# Reshaping a nanobody against a HicA family toxin

The starting design is a 123-residue nanobody modelled against a bacterial addiction module toxin of the HicA family. Every structure and binding outcome here is computed, not measured.

Target: MKYKEVIKKLKQMGCEEIPRKGGGSHRKWYNPSNKVVVSIPDWGNKDLKLGTLRKIIRQLDLDWEEFKNL

Starting nanobody: QVQLQESGGGLVQAGGSLRLSCAASGQIDDSYTMGWFRQAPGKEREFVALIVLVDGDTYYADSVQGRFTISRDNAETTVYLQMNSLKPEDTAVYYCAAAEFVISTRESKYEYWGQGTQVTVSS

Numbering runs sequentially along each chain, without an antibody scheme. The nanobody's CDR3 lies along a target strand, where Phe101 and Ile103 pair their backbones with the toxin's Ser39 and Val37. Glu100, Val102 and Glu111 meet a target helix carrying Lys55 and Gln59. In CDR2, Val54 rests against the toxin's His26, while Asp55 and Asp57 form salt bridges with its Lys28.

Each design modifies the template, meaning the best design so far. Substituted residues always belong to the nanobody, and their contact partners to the toxin.

## Ser31 to Asp and Glu100 to Gln

Ser31, in CDR1, only grazes His26. Glu100 forms a salt bridge with Lys55 and a backbone hydrogen bond with Gln59. With both substitutions built in, the target is predicted to find the nanobody a tighter partner, and this becomes the template.

Asp31 hydrogen bonds to His26, while Gln100 trades the salt bridge for a hydrogen bond to Lys55. The new His26 bond may be the gain, though the two effects can't be separated.

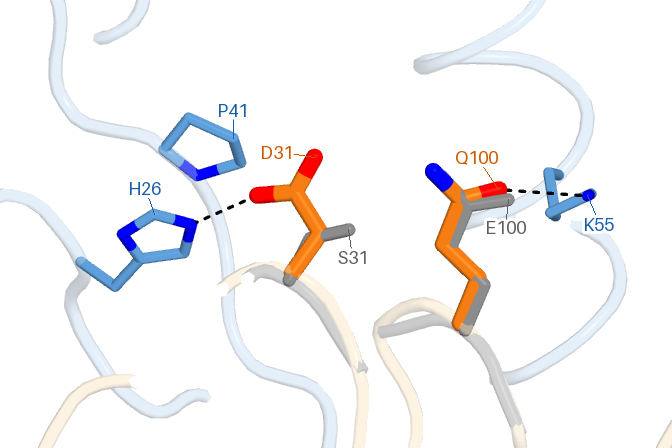
Ser31 to Asp and Glu100 to Gln near His26, Pro41 and Lys55, with old side chains gray, new ones orange and target residues blue. The close-ups each come from a single predicted structure, whose polar contacts are dashed; a bond that most other predictions lack is treated as absent in the text.

## Tyr59 to Phe and Lys109 to Pro

Tyr59, in CDR2, brushes Lys28. Lys109, in CDR3, bonds to the Gln59 backbone and forms a salt bridge with Asp61. This variant is modelled to engage the target less strongly than the template, which stays.

Phe59 makes no lasting contact, Pro109 loses both bonds, and the nanobody's Arg106 lets go of the Asn34 backbone. The lost bonds may matter, as may proline's constraint on the loop.

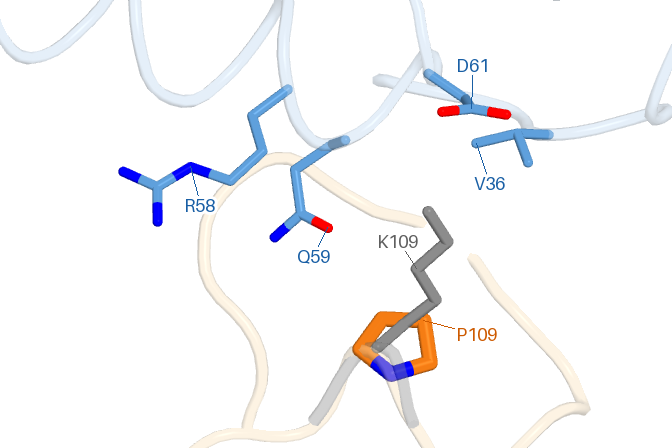
Lys109 to Pro beside the target's Val36, Arg58, Gln59 and Asp61.

## Phe101 to Tyr

Phe101 nestles among Pro41, Thr52, Lys55 and Ile56. The tyrosine variant is expected to be about as able to bind, so the template keeps Phe.

Tyr101 preserves those contacts and adds a hydrogen bond to Thr52. That bond may only repay the cost of taking the hydroxyl out of water.

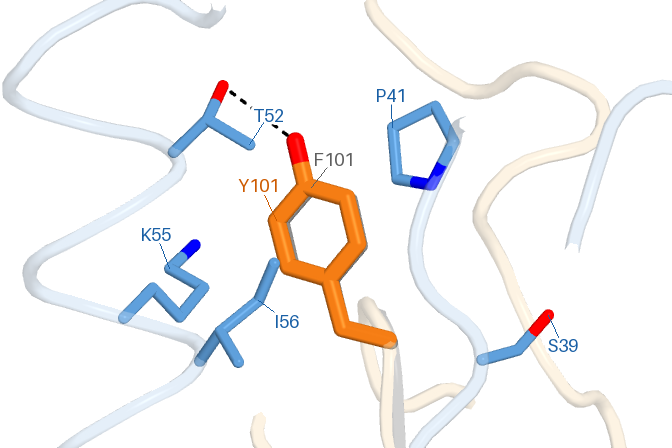
Phe101 to Tyr among Ser39, Pro41, Thr52, Lys55 and Ile56.

## Ile103 to Trp

Ile103 leans against Lys28 and Val37 while pairing with the Val37 backbone. The tryptophan variant is predicted to bind far worse and is dropped.

The complex no longer settles into a reliable arrangement. Plausibly, the large indole cannot fit where the two backbones must lie close together.

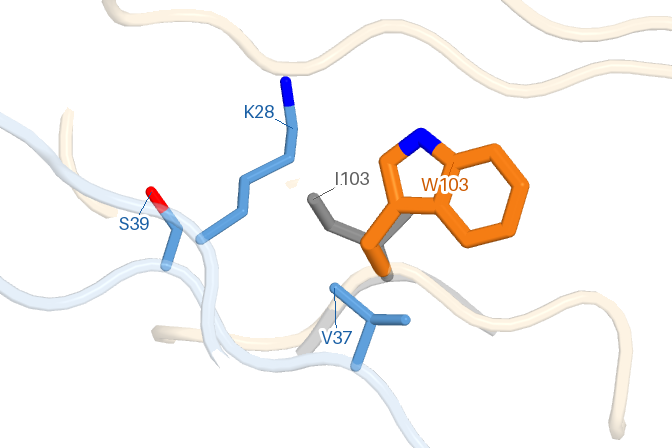
Ile103 to Trp with Lys28, Val37 and Ser39.

## Val54 to Ser

Next comes Val54, whose side chain rests on His26. With serine here, the nanobody is computed to bind more strongly, making this the new template.

Ser54 still touches His26 and gains no bond, so the contacts don't explain the improvement. A polar group may simply suit this spot better than a greasy one.

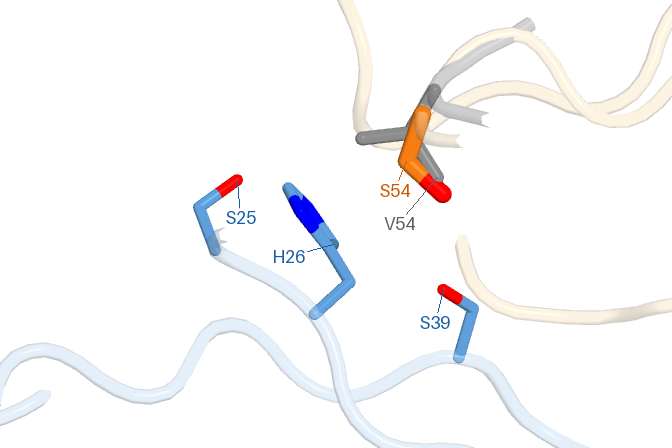
Val54 to Ser beside Ser25, His26 and Ser39.

## Asp31 to Gly and Gln100 to Leu

Asp31 hydrogen bonds to His26, and Gln100 to Lys55. If both are replaced this way, the target is expected to find a much looser partner. The template stands.

Gly31 hardly reaches His26. Leu100 still lies against Lys55 and keeps its backbone bond to Gln59, but its side chain cannot hydrogen bond. Either missing polar link could account for the drop.

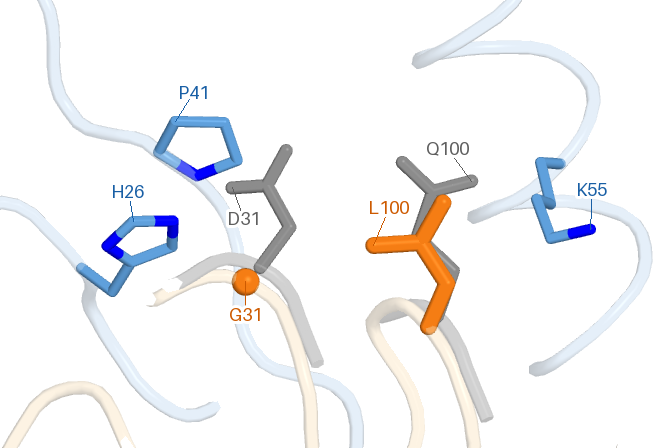
Asp31 to Gly and Gln100 to Leu with His26, Pro41 and Lys55.

## Asp31 to Tyr and Phe101 to Leu

Asp31 holds His26, while the Phe101 ring sits between Pro41 and the helix. In the prediction, this variant engages the target far less strongly, and it is set aside.

Tyr31 keeps a hydrogen bond to His26 and reaches Pro41, and Ser54 gains a His26 bond too. Leu101, however, loses Pro41 and Ile56. An underfilled pocket is a likely cause, though Tyr31 may contribute.

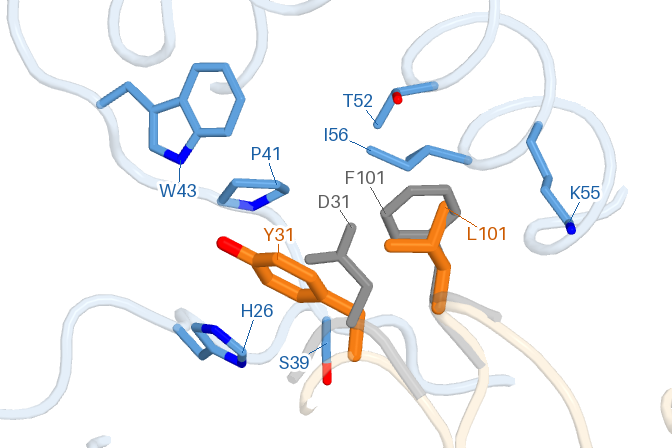
Asp31 to Tyr and Phe101 to Leu with His26, Pro41, Thr52, Lys55 and Ile56.

## Asp30 to Leu and Asp31 to Leu

In CDR1, Asp30 skims His26 and Asp31 bonds to it. The double leucine variant is predicted to be much less able to bind, so both aspartates stay.

Leu30 has no stable partner. Leu31 touches His26 and Pro41 without a hydrogen bond, and Phe101 loses Pro41. Removing two negative charges probably also hurts against this lysine-rich target.

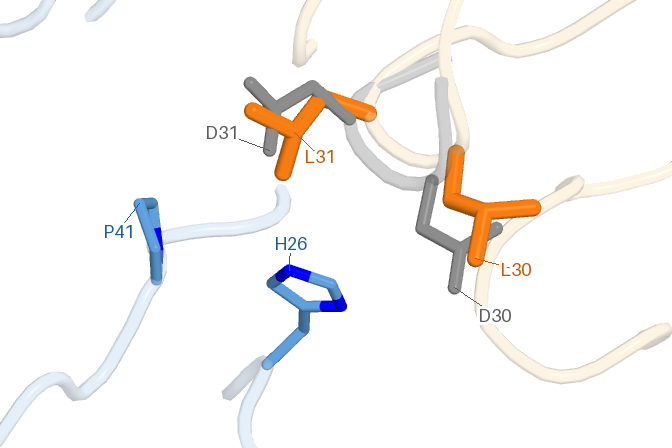
Asp30 to Leu and Asp31 to Leu near His26 and Pro41.

## Val102 to Ile and Ile103 to Lys

Val102 lies against Gln59, and Ile103 now contacts Lys28, Val37 and Ser39. This variant binds far worse in the model and is not kept.

Ile102 retains Gln59, while Lys103 holds only Val37. Placing a positive charge near Lys28 looks like the larger problem, although neither substitution is tested alone.

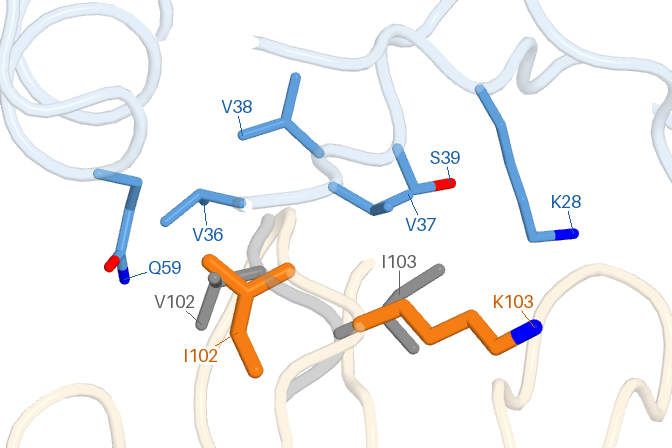
Val102 to Ile and Ile103 to Lys with Lys28, Val37, Ser39 and Gln59.

## Ser54 to Asp and Lys109 to Tyr

This design changes Ser54, which touches His26, and Lys109, which bonds to Gln59 and Asp61. It is predicted to bind more strongly and takes over as the template.

Asp54 contacts Gly24 and hydrogen bonds to the backbone of Ser25 and His26, as well as the His26 side chain. Tyr109 only brushes Val36 and Gln59, while Val102 gains a backbone bond to Gln59.

The carboxylate's network is the likeliest benefit, though it isn't isolated. The Lys109 and Arg106 bonds vanish here as they do with Pro109, so they appear dispensable.

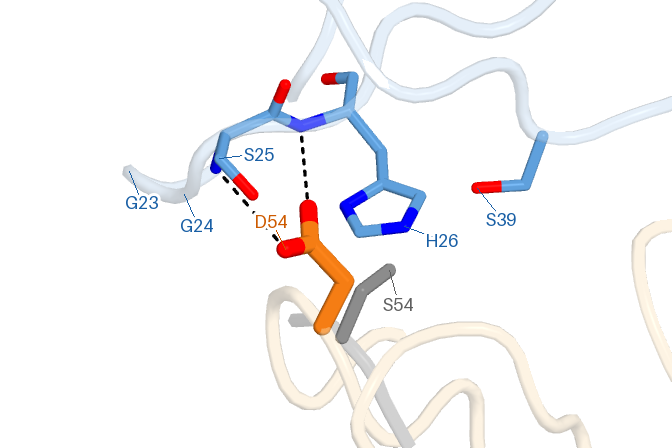
Ser54 to Asp beside Gly23, Gly24, Ser25, His26 and Ser39.

## Asp57 to Glu and Phe101 to Trp

Asp57 touches Lys21 and forms a salt bridge with Lys28, while Phe101 occupies its pocket by the helix. With these substitutions, the target is expected to find a looser partner, and the template is unchanged.

Glu57 keeps both contacts. Trp101 stays against the helix but loses Pro41, hinting that the larger ring fits less well. The longer glutamate could also carry a cost.

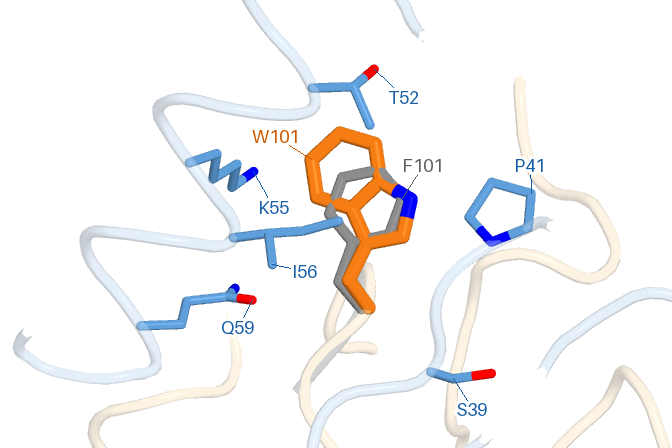
Phe101 to Trp among Ser39, Pro41, Thr52, Lys55 and Ile56.

## Asp54 to Ile and Phe101 to Trp

Asp54 bonds to Ser25 and His26, and Phe101 spans Pro41 and the helix. This variant is computed to engage the target far less strongly and is discarded.

Ile54 touches His26 but makes none of the hydrogen bonds. Trp101 keeps Pro41 this time, so losing that contact is no general explanation for tryptophan. The steeper fall than with Glu57 and Trp101 points toward position 54.

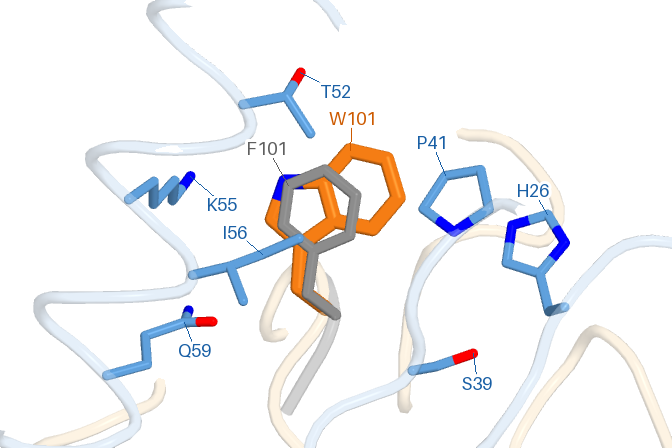
Phe101 to Trp with His26, Pro41, Thr52, Lys55 and Ile56.

## Asp30 to Tyr and Asp31 to Tyr

Asp30 sits at the fringe of His26, with Asp31 hydrogen bonded to it. Two tyrosines are predicted to leave the nanobody less able to bind, so the template stays.

Tyr30 bonds to His26 through its backbone, and Tyr31 lies against His26 and Pro41 without a hydrogen bond. Ile103 loses Ser39. As with the leucines, added bulk seems a poor trade for the acidic pair.

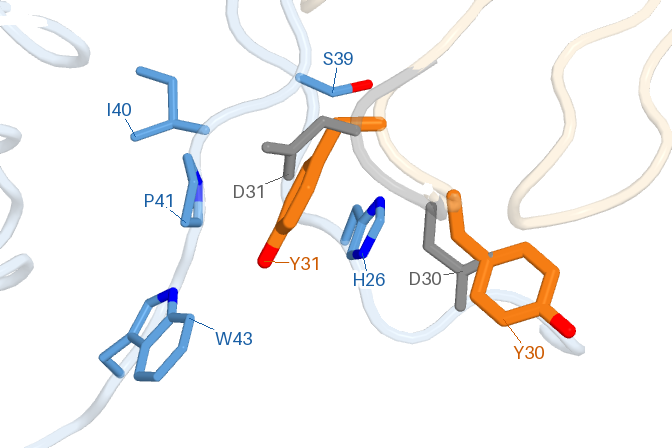
Asp30 to Tyr and Asp31 to Tyr near His26, Ser39, Pro41 and Trp43.

## Val102 to Asp

Val102 rests against Gln59 and bonds to it through its backbone. The aspartate variant is modelled to bind far worse and goes no further.

No dependable binding geometry emerges. A carboxylate here would probably be partly buried near the target's Val36 and Val38, so negative charge is not welcome everywhere on this basic toxin.

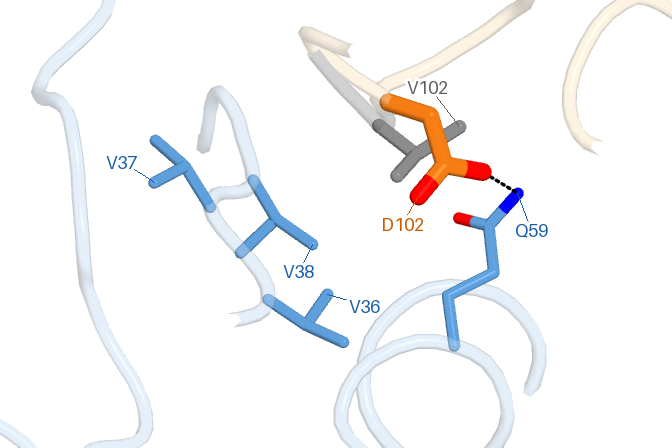
Val102 to Asp with Val36, Val37, Val38 and Gln59.

## Gln100 to Tyr and Val102 to Trp

Here the substitutions fall on Gln100, which bonds to Lys55 and Gln59, and Val102, which also meets Gln59. The predicted binding is far weaker than the template's, and neither is kept.

The model cannot place this nanobody with confidence. One or both rings may crowd the helix and keep CDR3 from seating.

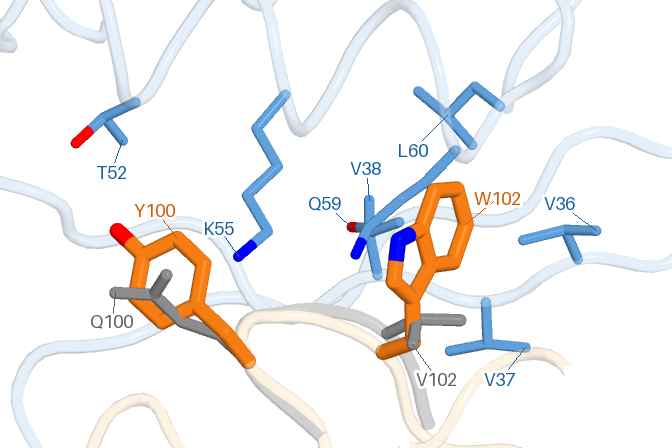
Gln100 to Tyr and Val102 to Trp laid onto the earlier design's pose, near Val36, Val38, Lys55 and Gln59.

## Asp30 to Tyr and Glu111 to Asn

Asp30 lightly contacts His26, and Glu111 forms a salt bridge with Lys55. If these substitutions go in, the target is predicted to find a looser partner, so the template holds.

Tyr30 again makes a backbone bond to His26, but Asn111 has no consistent contact and Val102 loses its bond to Gln59. The missing salt bridge is a plausible cause, though Tyr30 may share the blame.

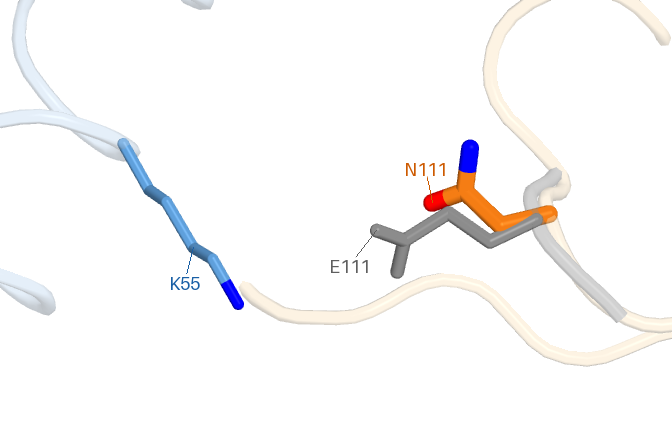
Glu111 to Asn beside Lys55.

## The resulting nanobody

The best design overall carries Ser31 to Asp, Val54 to Asp, Glu100 to Gln and Lys109 to Tyr. It is predicted to bind far better than the start, with a confidently modelled interface.

Final sequence: QVQLQESGGGLVQAGGSLRLSCAASGQIDDDYTMGWFRQAPGKEREFVALIVLDDGDTYYADSVQGRFTISRDNAETTVYLQMNSLKPEDTAVYYCAAAQFVISTRESYYEYWGQGTQVTVSS

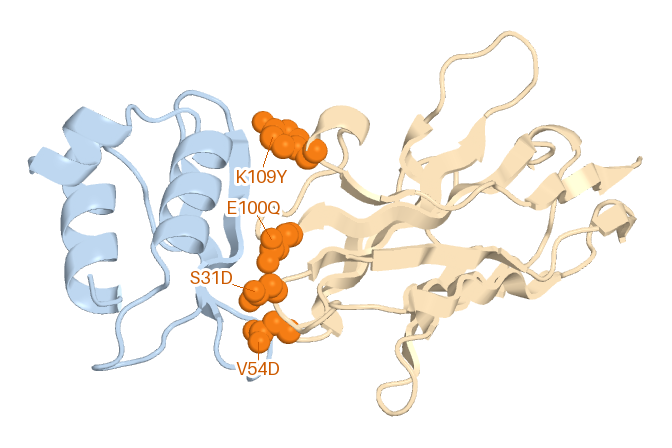
The final complex, with the target pale blue, the nanobody pale orange and side chains that differ from the start as orange spheres.

## What this target wants

The predictions favor a CDR3 that pairs with the toxin's Val37 to Ser39 strand and carries well-fitted, largely nonpolar side chains. That means Phe or Tyr at 101, a compact Val at 102 and Ile at 103. Designs with charge or tryptophan at 102 or 103 fare very poorly, and those with Leu or Trp at 101 also lose ground.

Around that core, they favor polar partners: Asp31 and Asp54 for the His26 region, Asp55 and Asp57 for Lys28, and Gln100 and Glu111 for Lys55. Position 109 can apparently do without its salt bridge. Much of this rests on paired substitutions, but the pattern argues against trading the acidic rim for hydrophobic bulk.